The target is a bacterial protein of the HicB family.

Target sequence: MKMKTNDAFDGFTIELFKDTDGDWLARFEELPNVSAFGNSPEKALQELQQAWTLMKESYISHNQSIPLAPSRKEYSGQFNVRVDKRVHRALVLEALRAKISLNALVSQKLTLSVNNEKSSYSS

Its site spans a β-sheet face, the adjoining loops and a neighbouring helix. The binder is a nanobody (VHH), numbered sequentially rather than by an antibody scheme.

Starting sequence: QLQLVESGGGLVQAGGSLRLSCTASGSPNAMGWFRQGPGKEREFVAVINVSSGSTYYVDSVKGRFTISRDNAKNTLYLQMNSLKSEDTAVYYCAAKALSGGEIVKYWGKGTRVTVSS

Co-folded model of the target and the binder:
């Protein structure tokens, strides 16, 4: 099954970190003041998307240009994410338990997150 | 090192209002307020995402407390209305910022709020 490319993050590189409280921080590497906490990696990414949406609305309402990612080009379905080493280890261990690749696990998690907000099919 | 300096605490009668302030020396990723009542553990009160202004509150203060931030002054506020005796606590400004690949929490020294009945 093939899904439409959805770059809710407009080409920015996402960094993901776990704090000692068990919360997760997601942020843009190139624009680090855009960030959001959540109680899971999936929630932090959802909150980051919502934070970015609100930030863009704020730029518009203040007659300011929306910043563009330096690499904003075409959507290939490939992108880079930098994660906390503890996040990386947790995802690797979960993938091993599920007997799937790390890439497959991460892809499944991202797909679920997108589908929970809107339809994955478009005309 | 990020430094946080709170002000605005004091003695107030139940039903009254106070406004707390917290000035930060840097640019954290999130800022918030915690409080510690007599004989209790420190508890979450409110948080604001610096980038979007998104806010979250503990249920016990919703509708009474408002968190806000003045980005130009790098100052966090907590407007506390309809205060109750159970709001008596030391209120701490808190911030989270990424430092060296780790999220570091910073705390102010606290400002005391006493709500008399």
């Amino acid at each position: 099954m093939k899904m439409k490319t959805n770059d809710a993050f407009d080409g920015f590189t996402i960094e993901l970190f776990k704090d000692t409280d068990g919360d997760w921080l997601a942020r843009f590497e190139e624009l680090p003041n855009v960030s959001a906490f959540g109680n899971s990696p999936e929630k932090a990414l959802q909150e980051l998307q919502q934070a970015w949406t609100l930030m863009k609305e704020s730029y518009i309402s203040h007659n300011q240009s929306i910043p563009l990612a330096p690499s904003r080009k075409e959507y290939s379905g490939q992108f880079n994410v930098r994660v906390d080493k503890r996040v990386h280890r947790a995802l690797v261990l979960e993938a091993l338990r599920a007997k799937i690749s790390l890439n497959a696990l991460v892809s499944q998690k991202l797909t679920l997150s997108v589908n929970n907000e809107k339809s994955s099919y478009s005309s | 090192q990020l430094q946080l300096v709170e002000s605005g605490g004091g003695l107030v009668q139940a039903g009254g209002s106070l406004r707390l302030s917290c000035t930060a020396s840097g640019s954290p990723n999130a800022m918030g307020w915690f409080r510690q009542g007599p004989g209790k553990e420190r508890e979450f009160v409110a948080v604001i995402n610096v980038s979007s202004g998104s806010t979250y509150y503990v249920d016990s203060v919703k509708g009474r407390f408002t968190i806000s931030r003045d980005n130009a002054k790098n100052t966090l506020y907590l407007q506390m209305n309809s205060l109750k005796s159970e709001d008596t606590a030391v209120y701490y400004c808190a911030a989270k910022a990424l430092s060296g690949g780790e999220i570091v929490k910073y705390w102010g020294k606290g400002t005391r709020v006493t709500v008399s009945s």

On the target, the sheet exposes hydrophobic L25 and F37 near an acidic cluster of D19, D21 and D23. All structures and binding effects here are computed predictions and may be mistaken. Each candidate makes its swaps in the template, the best design so far, and is compared with it.

The first candidate is S51Y+G101V+I103E. In the binder's CDR2, S51 hydrogen-bonds to the target backbone at N33 and S35 and rests against V34. In CDR3, G101 grazes target F17, while I103 covers F17, D19, L25 and F37. By the model, this candidate is less likely to bind. No reliable pose emerges, though placing a carboxylate on a hydrophobic patch near aspartates is plausibly costly.

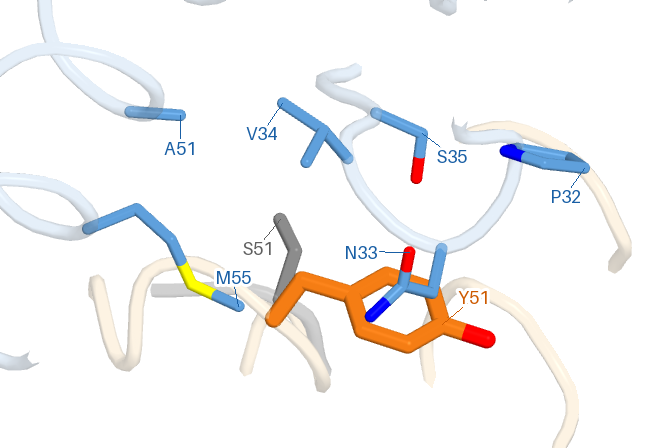
S51Y is overlaid on the template's pose near target N33, V34 and S35, with the old side chain gray, the new one orange and target residues blue. These views use one predicted model apiece and draw its polar contacts as dashes; the description keeps to bonds found in a majority of the models.

N49I+S51H+I103R again replaces S51 and I103, along with N49, which lies against target A36. The model rates binding as less likely. It cannot place the nanobody with confidence, so the loss of I103's hydrophobic packing is only one possible cause.

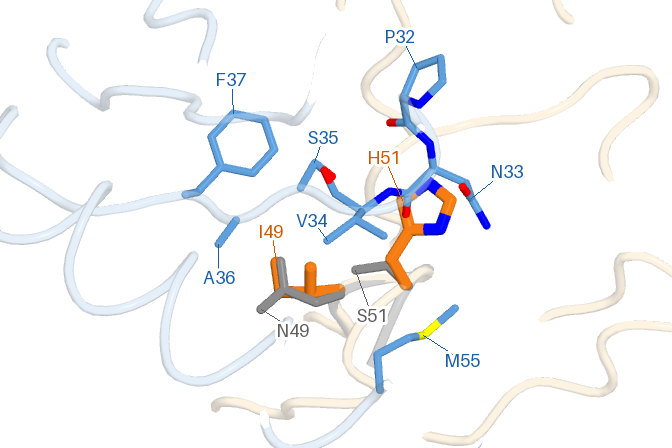
S51H and N49I are overlaid on the template's pose near target N33, S35 and A36.

In N49M+K96R, the asparagine against target A36 changes together with a lysine that touches target F37 and forms salt bridges with D19, D21 and D23. Predicted binding becomes less likely, and the pose is uncertain. Arginine preserves the charge, which suggests that shape at position 96 or polarity at 49 matters too.

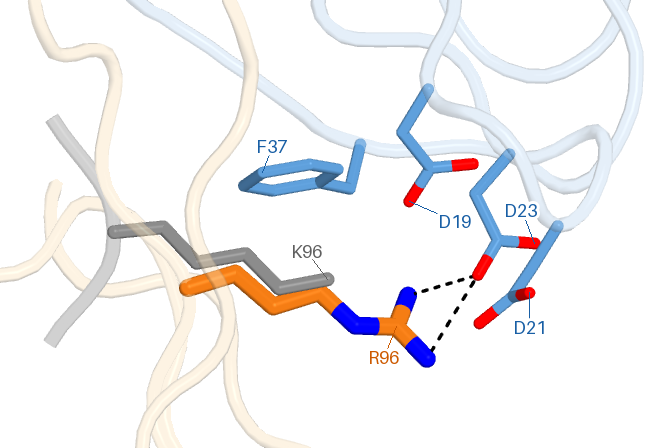
K96R is shown with target D19, D21, D23 and F37.

S51R+I103L exchanges the serine bonded to the target backbone and the isoleucine over target L25 and F37. This pair is less likely to bind, according to the model. With no dependable structure, the conservative leucine swap cannot be judged apart from the long, charged arginine.

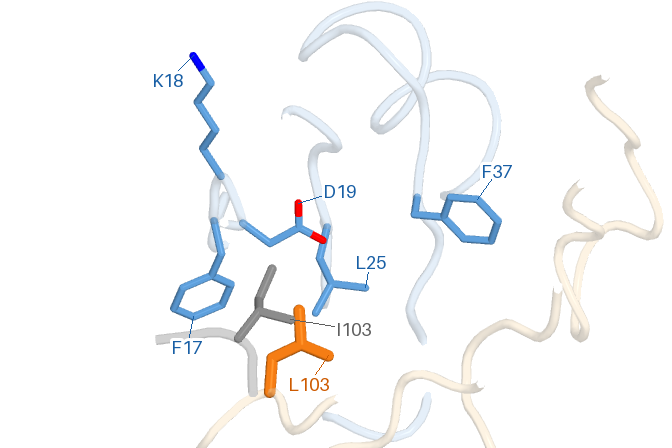
I103L is shown with target F17, D19, L25 and F37.

S54W+K96V alters a serine with no stable contact and the lysine facing the target's acidic cluster. The computed chance of binding falls. The arrangement is unresolved, but valine cannot form salt bridges, and tryptophan may be hard to accommodate.

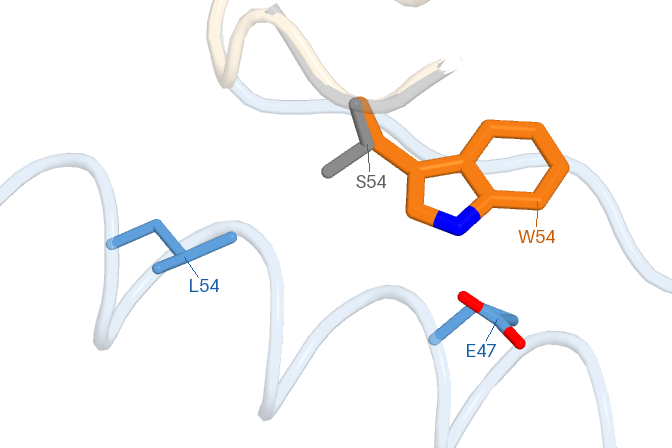
S54W is overlaid on the template's pose near target E47 and L54.

N49T+S51V puts β-branched residues where the binder meets target A36 and the N33–S35 stretch. The model finds the result less likely to bind and offers no trustworthy pose. Losing the serine hydroxyl without a compensating contact may contribute.

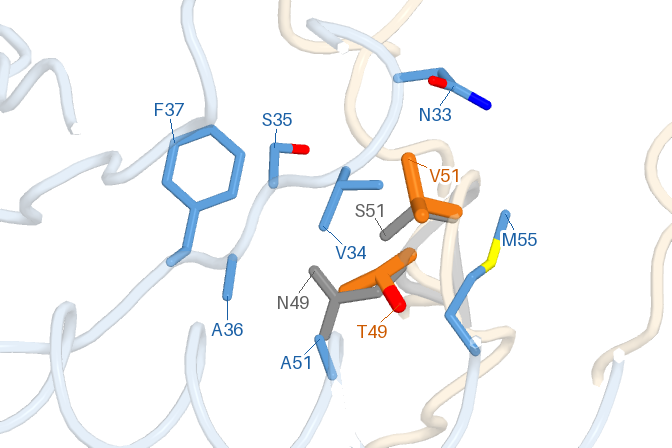
S51V and N49T are overlaid on the template's pose near target V34, S35 and A36.

S51T+K96N+L98Y changes the backbone-bonding serine, the salt-bridging lysine and L98, which leans on target F17 and R27. Binding is less likely by the model. New contacts cannot be assigned, although removing positive charge beside the aspartates is a reasonable suspect.

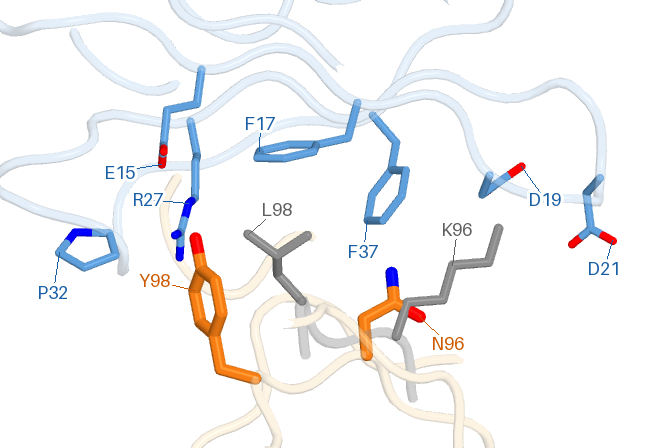
K96N and L98Y are overlaid on the template's pose near target F17, D19, D21 and R27.

S51L+S54G replaces the serine bonded to target N33 and S35 and the serine that lacks a steady partner. The model makes this candidate far more likely to bind, and it becomes the template. The nanobody shifts: L51 packs against A51 in the target helix, and the G54 backbone hydrogen-bonds to target E47. Binder S52 gains contacts with E47 and Q50, and Y56 bonds to D23, while N29 leaves L25 and L98 leaves F17 and R27. Leucine may supply a hydrophobic anchor while glycine lets the loop approach the helix, but neither swap is tested alone.

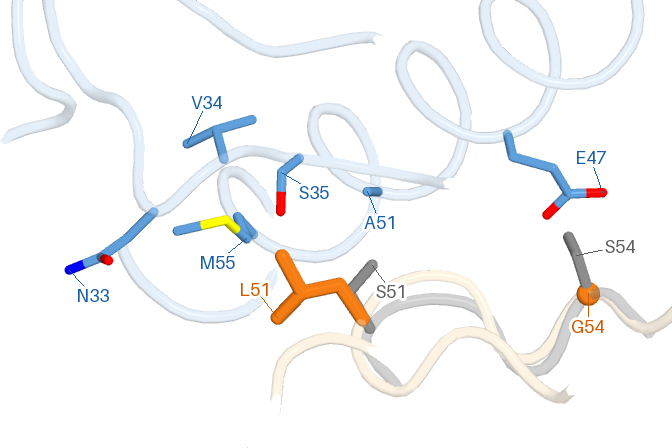
S51L and S54G are shown near target S35, E47, A51 and M55, with the old binder overlaid on the new pose.

A30L+G54N enlarges the alanine against target F37 and the glycine whose backbone bonds to E47. Relative to the new template, it is predicted to be less likely to bind. L30 still meets F37, and N54 bonds to target E47 and Q50, but binder Y56 loses D23 and F37. The added hydrogen bonds may come at the expense of the fit against the sheet.

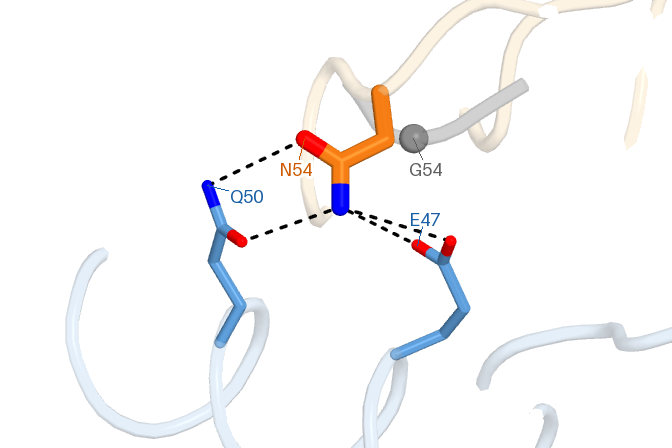
G54N is shown with target E47 and Q50.

Next comes N29Q+I103F+K105R. In the template, N29 hydrogen-bonds to target S35, I103 covers F17, L25 and F37, and K105 pairs with D21. This candidate is more likely to bind, by the model, and all its swaps carry forward. F103 lies across L25, S35 and F37, R105 forms salt bridges with D21 and D23, and Q29 only brushes N33 and S35. Aromatic packing and broader charge pairing are plausible reasons, though their shares cannot be separated.

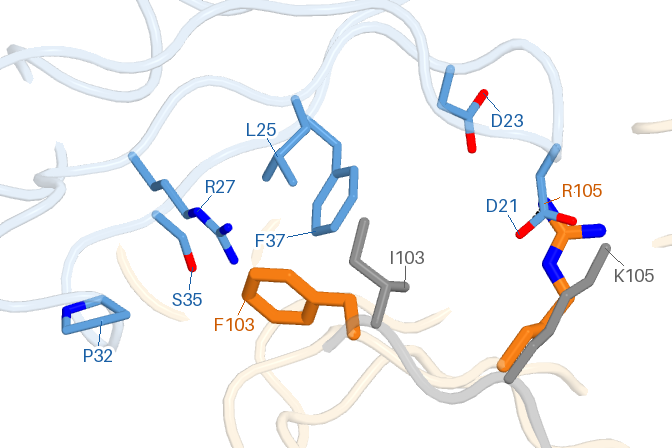
I103F and K105R are shown with target D21, D23, L25, S35 and F37.

N49T+L51Y replaces an asparagine that now touches target A36 and F37 and bonds to the F37 backbone, plus the leucine against A51 and M55. Modelled binding is far less likely. T49 bonds to target E47 instead, Y51 spreads over E47, Q50, A51 and L54, and binder Y56 loses F37 and G38. The pair may draw CDR2 toward the helix and loosen its hold on the strand.

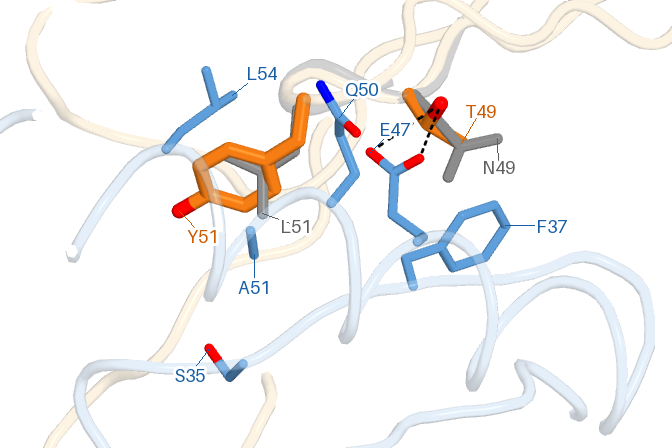
L51Y and N49T are shown near target F37, E47, A51 and L54, with the old binder overlaid on the new pose.

In T55Q+F103W, the outgoing threonine skims target K43, and the phenylalanine sits on L25, S35 and F37. The candidate is far less likely to bind in the model. W103 keeps the same partners and Q55 stays peripheral, but packing is lost between binder Y56 and F37, K96 and D21, and L98 and P32. The larger ring might unseat nearby contacts, although they explain the size of the drop poorly.

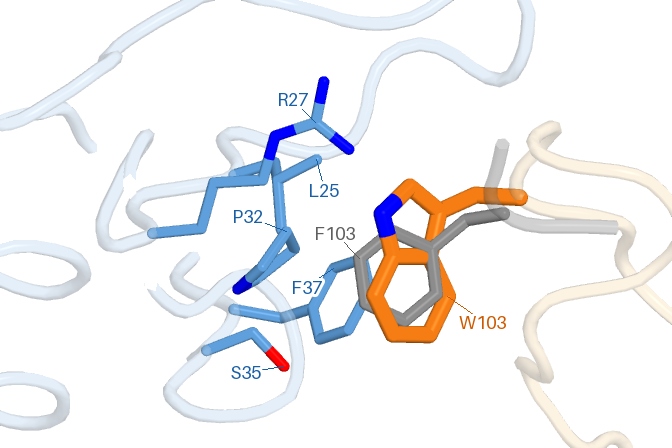
F103W is shown with target L25, S35 and F37.

Y56R+L98F+R105Y changes the tyrosine along target F37, G38 and N39, the leucine on P32 and N33, and the arginine paired with D21 and D23. The model judges it much less likely to bind. R56 forms a salt bridge with D23 and F98 reaches F17, L25 and R27, while Y105 hydrogen-bonds to D19. These gains apparently fail to replace Y56's packing and R105's salt bridges.

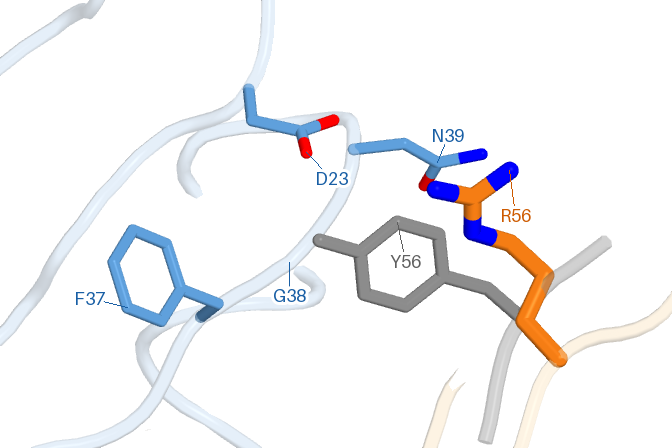
Y56R is shown with target D23, F37, G38 and N39.

Q29H+V104K involves a glutamine in faint contact with target N33 and S35 and a valine with no lasting contact. Binding becomes more likely by the model, making this the template. H29 packs against N33 and S35 and hydrogen-bonds to the N33 backbone. Binder N49 trades A36 for E47, and Y56 gains K43. Histidine may seat CDR1 better, while K104, despite having no steady partner, could help through longer-range attraction to the acidic site.

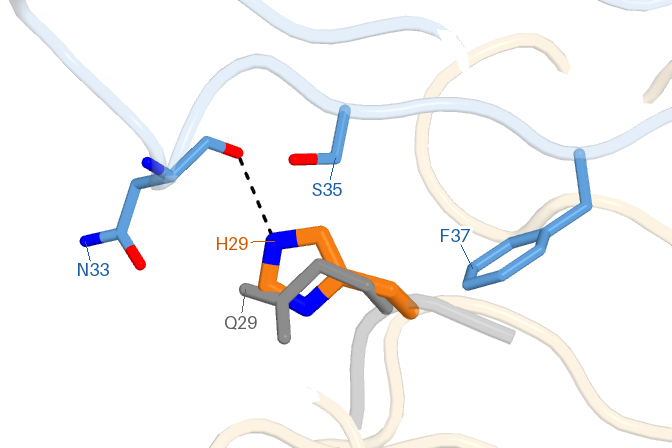
Q29H is shown with target N33, S35 and F37.

S99I+G100A+G101D rewrites a CDR3 stretch in which S99 and G100 have no consistent contact and G101 scarcely reaches target R27. The model finds it about as likely to bind, so the template stays. The D101 backbone bonds to R27 and binder L98 regains P32, but I99 and A100 remain unengaged. This stretch seems to contribute little.

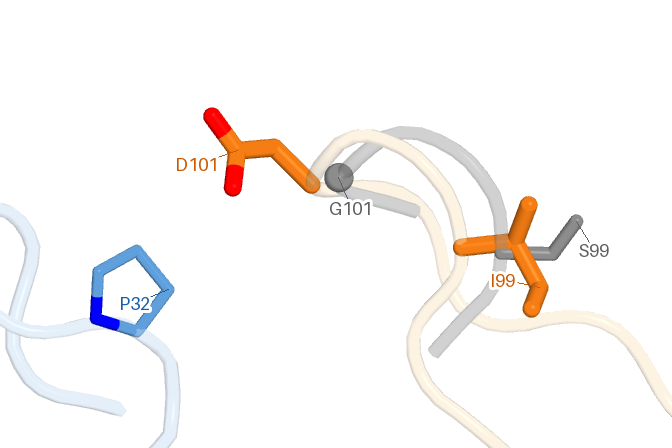
G101D and S99I are shown with target P32.

In S52N+L98I, the original serine hydrogen-bonds to target E47 and nestles against Q50 and A51, whereas the leucine only brushes P32 and N33. The prediction is that binding is far less likely. N52 bonds to both E47 and Q50, and I98 remains marginal, but binder G54 loses its backbone bond to E47. The larger asparagine may disturb the loop's close fit to the helix.

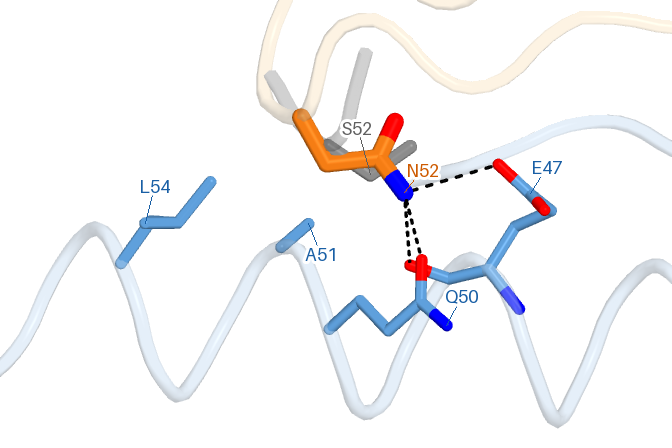
S52N is shown with target E47, Q50, A51 and L54.

S52N+Y56Q replaces the same helix-facing serine and the tyrosine lying along target F37, G38, N39 and K43. By the model, this candidate is also far less likely to bind. Q56 bonds to the N39 backbone but lacks the ring's packing. N52 again bonds to E47 and Q50 while G54's bond disappears. That recurrence implicates S52N, although it is never tested alone.

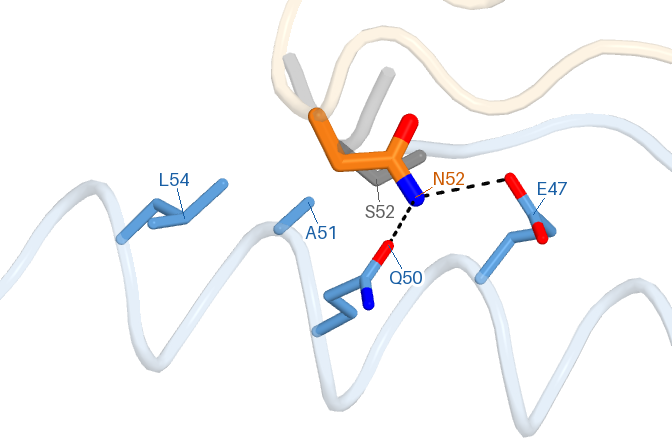
S52N is shown beside target E47, Q50 and A51.

The best design overall carries N29H+S51L+S54G+I103F+V104K+K105R. It has a confidently predicted interface and, by the model, is far more likely to bind than the starting nanobody.

Final sequence: QLQLVESGGGLVQAGGSLRLSCTASGSPHAMGWFRQGPGKEREFVAVINVLSGGTYYVDSVKGRFTISRDNAKNTLYLQMNSLKSEDTAVYYCAAKALSGGEFKRYWGKGTRVTVSS

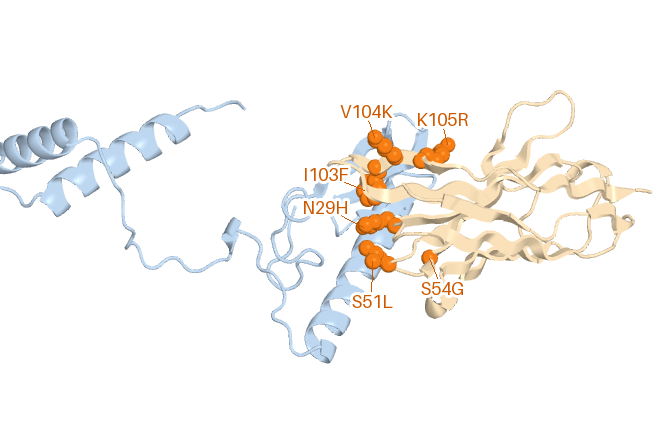
The whole final complex is shown with the target pale blue, the binder pale orange and side chains that differ from the start as orange spheres.

The predictions favor a binder that engages the target's sheet, acidic cluster and helix together. On the sheet, binder A30, Y56 and F103 gather around target F37, N49 bonds to its backbone, and H29 holds the nearby loop at N33. The acidic cluster suits long, positive side chains, with lysine at binder position 96 and arginine at 105. At the helix, the favored arrangement is leucine at binder 51 against target A51, with a small serine at 52 and glycine at 54 bonding to E47.

Because swaps come in groups, what to avoid is inferred. The predictions disfavor candidates that put charge or tryptophan at binder 103, replace N49, Y56 or K96, remove the charge at 105, put tyrosine at 51, or enlarge 52 or 54, whereas positions 99–101 appear tolerant. Extra hydrogen bonds bring no predicted benefit when they disturb the close fit of CDR2 against strand and helix.